# Minibinder interface review: MntR

The target was the bacterial transcriptional regulator MntR.

Target sequence: MNSIQLSAQMEDYLEAIHLVCAEQGVARIKSIANKLRVSYPSVVGAIKSLKAKNLVQQEHYGYIRLTEEGREIAGAVSHRHEVLTRFLMDILDLDQETASNDACKLEHSVSPETVQRLRSMALFMEKDPEIHQDWRKEFRCFYSANENRERT

Starting binder sequence: SELRRRIEELIAEGSPHAPTARKMLAAVERVEAAGGESPADRKADIRNALEVILARDFPDAPDSEVEAFYRELFGQ

Predicted starting complex, target first:
Amino acid sequence: MNSIQLSAQMEDYLEAIHLVCAEQGVARIKSIANKLRVSYPSVVGAIKSLKAKNLVQQEHYGYIRLTEEGREIAGAVSHRHEVLTRFLMDILDLDQETASNDACKLEHSVSPETVQRLRSMALFMEKDPEIHQDWRKEFRCFYSANENRERT
Amino acid sequence: SELRRRIEELIAEGSPHAPTARKMLAAVERVEAAGGESPADRKADIRNALEVILARDFPDAPDSEVEAFYRELFGQ
């Protein structure tokens, strides 16, 4: 485990700051609140906590940025989100909205080893289409039939 | 402090932003009266309060206008 333990909520704030900075060049309380759909006081409280942990800094003009350590944590969260989203879509056949929402819920709770194995499994299943070309159709048929039985 | 003085000047000059400046002055007074744990903590609390006031009063202002206001308020 890392030497810093963060709640899922604080990890979400770090990722949001990272994404806002990437999209808009700068992050403000307003843009973070809009990204996460939370109140301004909630953002202020989160920024104070993250600043106390040296993960963010406040700069001129009300700008908020990640420290180097903050960027490392946000990058790791974003990587987990990407791996989980791709697995849920490409292997579990979920639509993008469902996969992304579920990845957001999972990314704070799964171990790095689990994420690595999910990535490895996805690569394994895609590595040779001629060997594996029918597995997607077979899986779709299987889960459709099985899930209909469970509803009844 | 220098920030309080600048805010008071904006009010006295009859700036079109005087209503926002009055909110900012009240926020500065509340934070200073509460007496935070350190001068750095008080300064951070004031800056956060000012940013919230700006976000509420000028929700559609582009970043360049917000920056210009900060330059005016903090000098230069």

All structures and shifts in binding described here were predicted by computation, and none was checked by experiment.

## The contacts with target Y40 and Y61

Trial 1 combined V52W, A55E, E67I and R71I. On binder helix 3, V52 had rested against target Y40, and A55 against target K30 and Y40. On helix 4, E67 and R71 had touched target Y61, with E67 also hydrogen-bonded to target Y63. With these changes in place, predicted binding fell sharply, and the starting design remained the baseline. No reliable complex emerged, so no single change could be blamed.

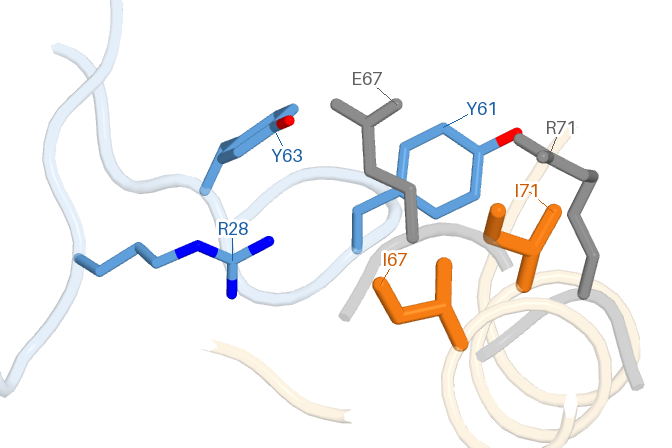
E67I and R71I, overlaid on the earlier pose near target R28, Y61 and Y63, with old side chains gray, new ones orange and target residues blue. Throughout, dashed lines are the polar contacts of just the one model drawn; some don't hold up in repeat predictions, and the text doesn't count them.

Trial 2 made A55I, D63W, E67Q and Y70L. Besides revisiting A55 and E67, it replaced binder D63, which had grazed target V26, R28 and Y63, and Y70, which had leaned on target Y61. Against the baseline, the variant was predicted to bind far more weakly and was dropped. Its placement was uncertain, though removing two acids from a binder facing target R28 and K30 may have contributed.

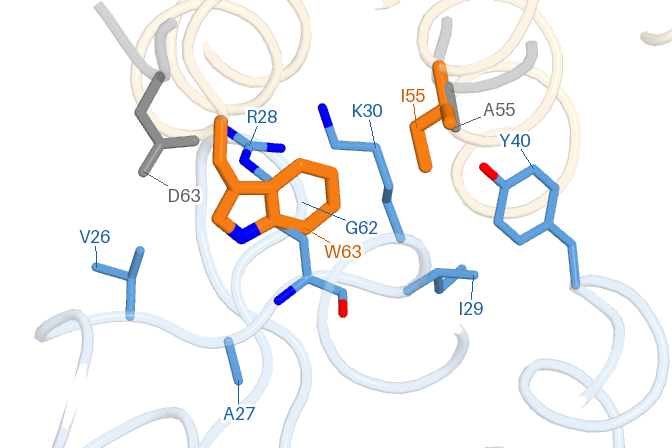
A55I and D63W, overlaid on the earlier pose near target V26, R28, K30 and Y40.

Trial 3 changed only R71D, where the helix 4 arginine had lain against target Y61. The change was predicted to strengthen binding, and this variant became the baseline. D71 kept the contact and added a hydrogen bond to the tyrosine. A short carboxylate is a good acceptor for a tyrosine hydroxyl, and trading positive charge for negative probably also suited this basic face of the target.

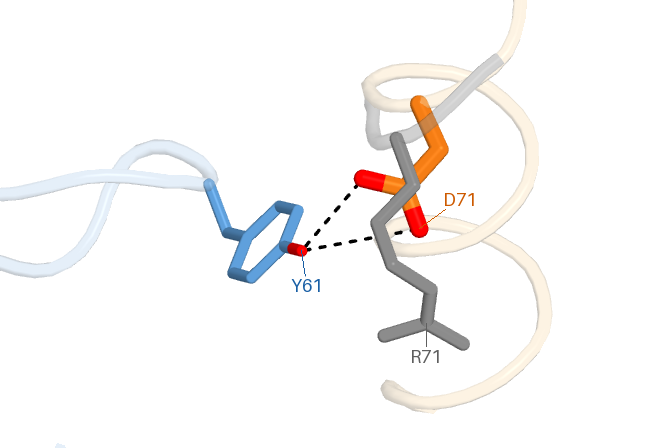
R71D beside target Y61.

Trial 4 tested A55W, at the helix 3 alanine tucked against target K30 and Y40. Afterward, the computed affinity was lower, so alanine stayed. The tryptophan touched both residues and reached target R28 as well, yet the wider contact did not help. A large ring may have kept the helix from settling as closely as a methyl group allowed.

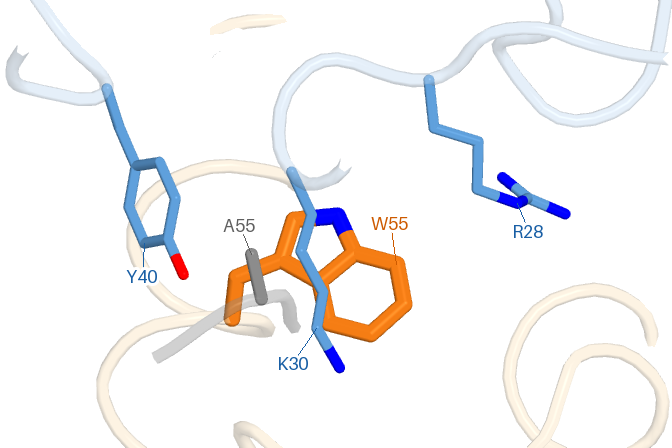
A55W among target R28, K30 and Y40.

## Helix 3 and the patch around target V44

Trial 5 combined N48K, V52Y, D63W and Y70S. Binder N48 had touched target V44 and hydrogen-bonded to target Q58, while D63 in this baseline formed a salt bridge with target R28. V52 and Y70 had met target Y40 and Y61, respectively. In the model, the mutant looked like a large step backward and was set aside. It had no dependable pose. Losing the salt bridge and putting a lysine near target K48 were both plausible costs.

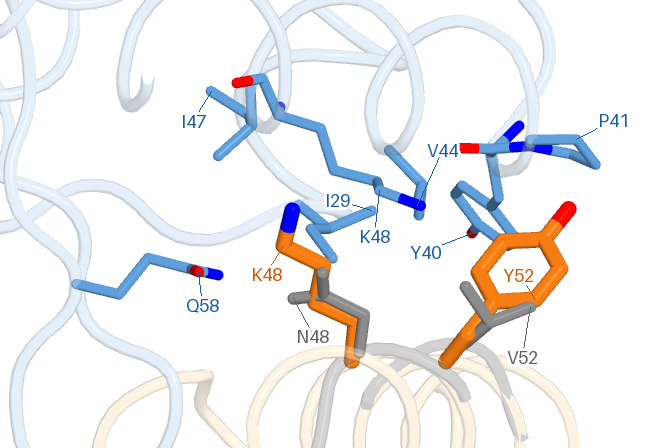
N48K and V52Y, overlaid on the earlier pose near target Y40, V44, K48 and Q58.

Trial 6 brought N48K, P59S, V66I and Y70A. Beyond the contacts of N48 and Y70, this involved binder loop residue P59, whose backbone had hydrogen-bonded to target K30, and V66 on helix 4, which had touched target R28. Introducing the set gave a steep decline in predicted binding, and it was not kept. The binder could not be placed with confidence. Serine can make the same backbone bond as proline but may have loosened the loop, while alanine left little to cover target Y61.

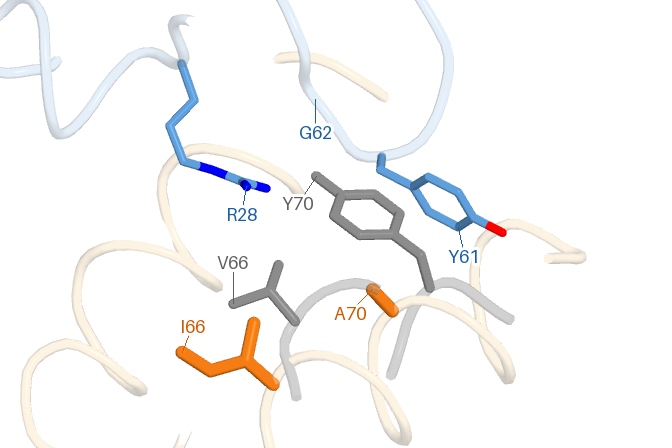
V66I and Y70A, overlaid on the earlier pose near target R28, Y61 and G62.

Trial 7 made I11L, L50W, R56A and D71R. Binder I11 on helix 1 and L50 on helix 3 had no lasting target contact, R56 had lain against target Y40, and D71 had bonded to target Y61. With these in place, modelled binding dropped a long way, and the baseline stood. No trustworthy pose resulted. Reversing trial 3 probably cost something, as may stripping away the long R56 side chain.

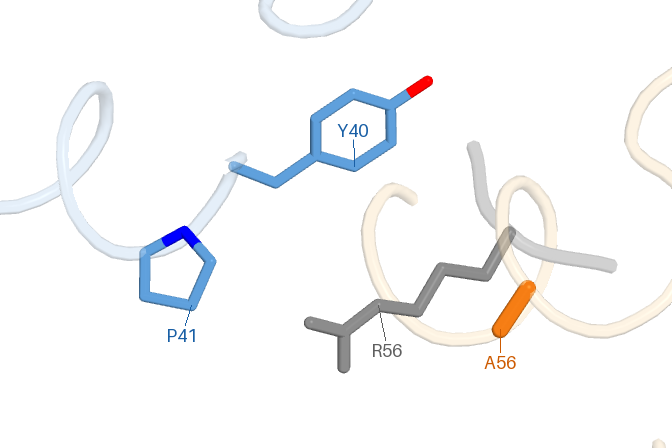
R56A near target Y40 and P41.

Trial 8 combined N48L, V52F, A55Q and E67R. The first three replaced the helix 3 residues meeting target V44, Q58, Y40 and K30, and the last replaced the partner of target Y61 and Y63. Compared with the baseline, this variant was expected to bind much more weakly and was discarded. Without a settled pose, crowding at target Y40 and the charge reversal at binder position 67 were only suspects.

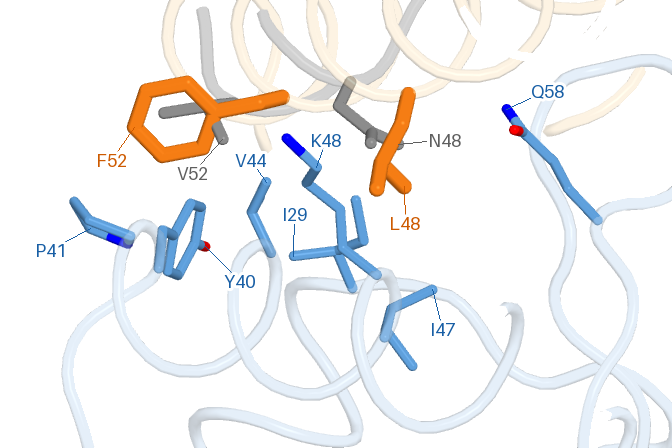
N48L and V52F near target I29, Y40, V44 and Q58.

Trial 9 tested N48D alone, swapping the amide that had met target V44 and Q58 for an acid of nearly the same shape. The change was predicted to weaken binding severely and was rejected. No convincing complex formed, even with the positive target K48 nearby. The likely explanation was the cost of pulling a carboxylate out of water and against a nonpolar valine.

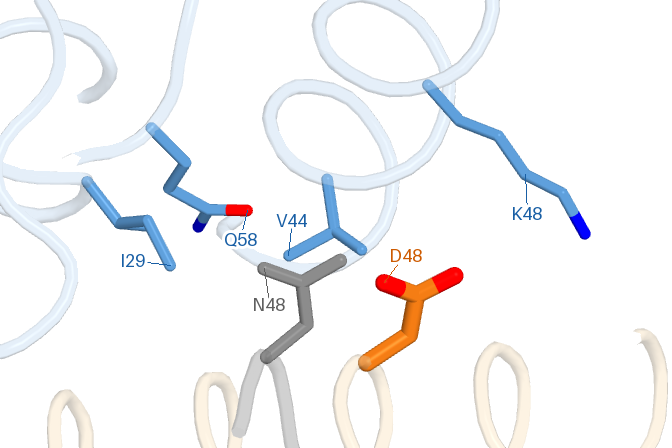
N48D among target I29, V44, K48 and Q58.

Trial 10 paired R47I with N48L on helix 3. R47 had made no steady target contact, while N48 still met target V44 and Q58. After these changes, the predicted affinity was higher, and the pair entered the baseline. L48 gave up the hydrogen bond but nestled against target V44, K48 and Q58, and I47 brushed target Q58 and G62. The backbone of binder A44 now bonded to target Q58, and binder E51 reached target G62. Leucine probably suited the partly nonpolar patch while the backbone satisfied the glutamine, although removing the arginine's charge could also have helped.

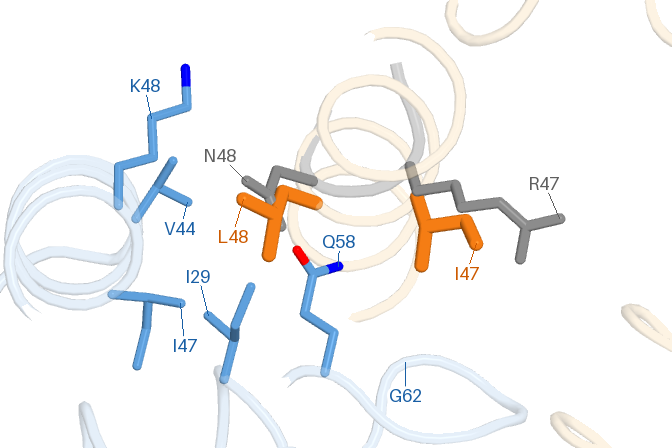
N48L and R47I near target V44, K48, Q58 and G62.

## The flanks at target Y61 and K48

Trial 11 made Y70K and D71M on helix 4. Both old residues had touched target Y61, D71 with a hydrogen bond. The mutant looked like a step backward in the prediction and was not carried forward. K70 bonded to the backbone of target Y61 but brought its positive charge close to target R28, and M71 kept only a packing contact. Binder V52, F74 and Q76 gained contacts, while E51, V66 and E67 each lost one. Charge repulsion and the missing D71 bond probably outweighed the gains.

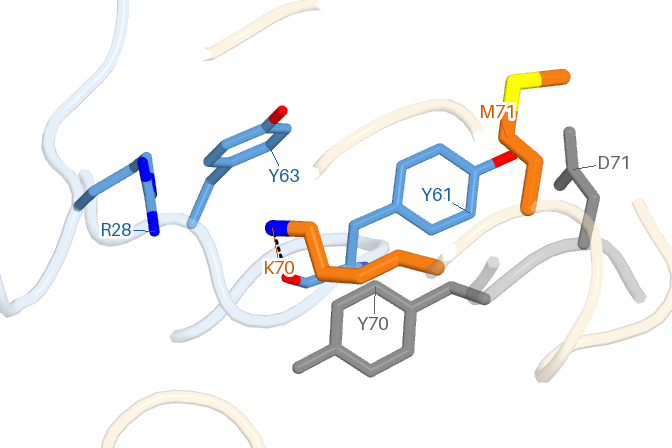
Y70K and D71M near target R28, Y61 and Y63.

Trial 12 paired A21L with D45L. Binder A21 on helix 2 had no steady target contact, and D45 on helix 3 had formed a salt bridge with target K48. Introducing them produced essentially no shift in predicted binding, so the baseline was retained. L21 stayed clear of the target, while L45 lay against the lysine. Nonpolar contact with its long side chain may have made up for the lost bridge.

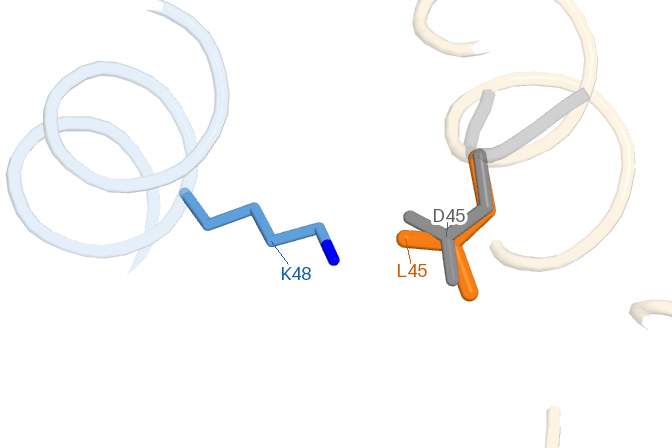
D45L beside target K48.

Trial 13 repeated A21L and D45L and added A55I and E67Q, at the binder residues that had met target K30 and Y40, and target Y61 and Y63, respectively. With all four in place, computed binding fell heavily, and none was adopted. The pose was unresolved. Since the first pair had been neutral, suspicion fell on the branched isoleucine, the neutralized glutamate or both, which trial 2 had also contained.

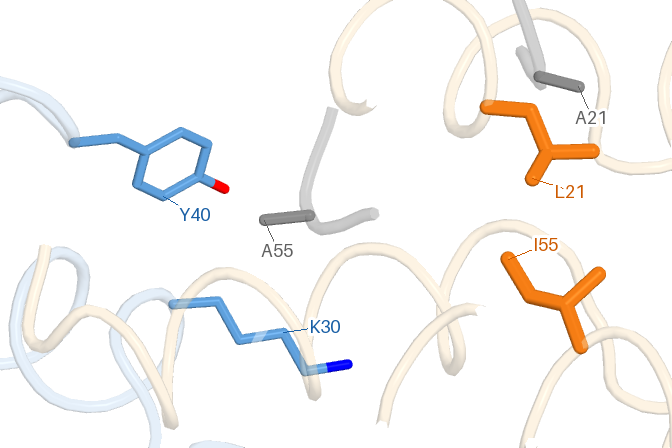
A55I and A21L, overlaid on the earlier pose with target K30 and Y40.

Trial 14 combined L48M, V52A, A55V and Y70W. Binder L48 had covered target V44, K48 and Q58, V52 and A55 had shared target Y40, and Y70 had met target Y61. Relative to the baseline, the variant was predicted to bind far more weakly and was abandoned. It yielded no credible pose. Each swap kept a largely nonpolar side chain, which suggested that shape mattered as well as hydrophobicity.

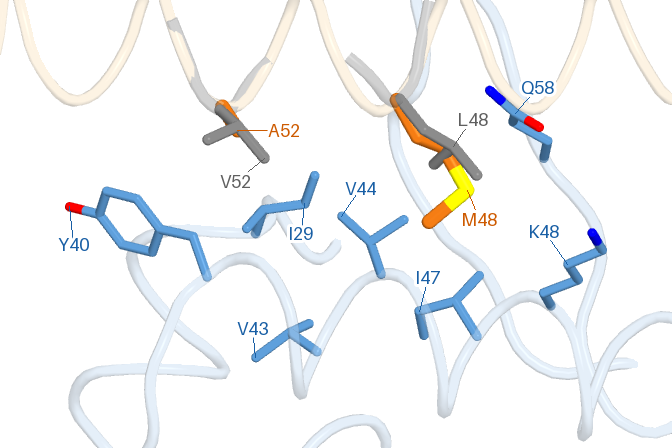
L48M and V52A near target I29, Y40, V44 and Q58.

Trial 15 made D45L, L48G, L54F and D71R. Binder D45 had paired with target K48, L48 had covered the V44 patch, and D71 had bonded to target Y61. L54 on helix 3 had no regular target contact. The set was predicted to weaken binding greatly and went no further. No reliable arrangement was found. Glycine removed the leucine's packing and tends to destabilize helices, and the arginine again undid trial 3, so either could have contributed.

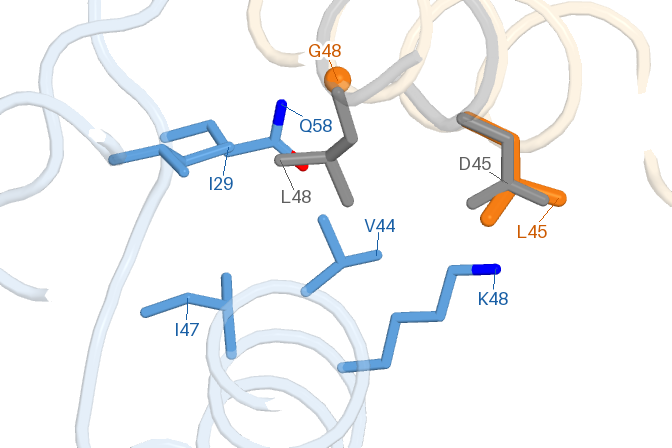
L48G and D45L, overlaid on the earlier pose near target V44, K48 and Q58.

## The acids around target R28

Trial 16 combined V31A, L50W, F58W and D63E. Binder V31 on helix 2, L50 on helix 3 and F58 in the loop had no steady target contacts, whereas D63 had bridged to target R28. After these changes, the modelled affinity was higher, and all four joined the baseline. E63 kept the bridge, touched target V26 and hydrogen-bonded to target Y63, while binder E51 gained packing against target R28. W58 only skimmed target K30, and A31 and W50 made no lasting contact. Glutamate's extra reach was the most visible explanation, but it was never tested alone.

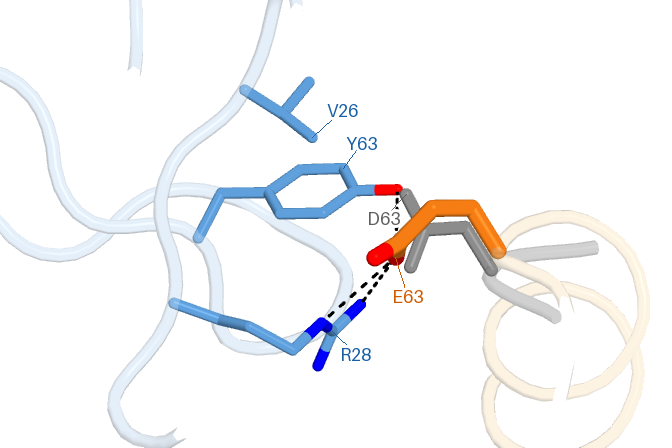
D63E among target V26, R28 and Y63.

Trial 17 made D45P, A55S, E67D and D71S. Binder D45 had bridged to target K48, A55 had met target K30 and Y40, and E67 and D71 had bonded to target Y63 and Y61, respectively. The mutant looked like a major setback in the model and was dropped. Its position on the target was undetermined. Proline may have distorted helix 3, and the smaller helix 4 side chains may have fallen short of the tyrosines.

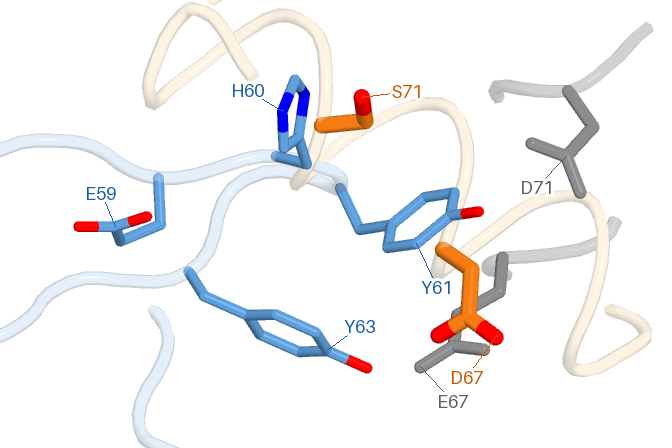
E67D and D71S, overlaid on the earlier pose near target Y61 and Y63.

Trial 18 paired L48Q with E51Q on helix 3. L48 had packed against target V44, K48 and Q58, while E51 had touched target R28, I29 and G62 and formed a salt bridge with the arginine. Introducing the two glutamines brought a large decline in predicted binding, and the baseline held. Both touched target I29; Q48 bonded to target Q58, and Q51 to the backbone of target I29 and G62. However, the E51 bridge and the packing on target V44 and K48 were gone, and binder E63 and V66 lost contacts with target V26 and R28, respectively. New hydrogen bonds and packing apparently could not replace the charge pair and nonpolar cover.

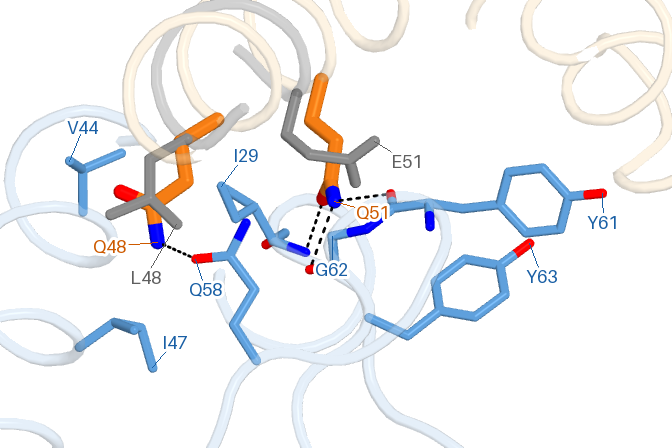
E51Q and L48Q near target I29, V44, Q58 and G62.

## The whole interface

The best design came from trial 16 and carried V31A, R47I, N48L, L50W, F58W, D63E and R71D. It was predicted to bind far better than the starting design, with a confidently modelled interface.

Final binder sequence: SELRRRIEELIAEGSPHAPTARKMLAAVERAEAAGGESPADRKADIILAWEVILARDWPDAPESEVEAFYDELFGQ

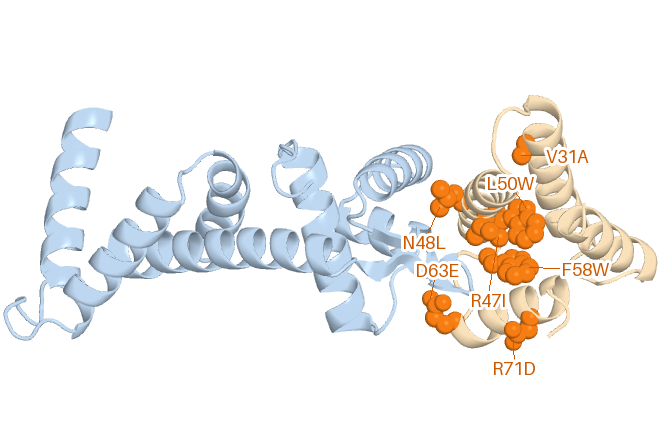
The final complex, with the target pale blue, the binder pale orange and side chains that differ from the start as orange spheres.

The predictions favored acids facing the target's basic residues and tyrosines: binder E51 and E63 at target R28, E63 and E67 at target Y63, and D71 at target Y61. Of these choices, only D71 was tested by a single change. Binder Y70 added aromatic cover for target Y61, and V66 supported target R28. The bridge from binder D45 to target K48 appeared replaceable by leucine packing.

On helix 3, the predictions favored leucine at position 48 against target V44, adopted together with I47, and compact V52 and A55 beside R56 at target Y40. The backbones of binder A44 and P59 bonded to target Q58 and K30, respectively. The clearest things to avoid were aspartate at binder position 48, tryptophan at 55 and arginine at 71. Combined changes also argued, less directly, against positive charge near target R28, neutralizing binder E51 and rebuilding several contact positions at once.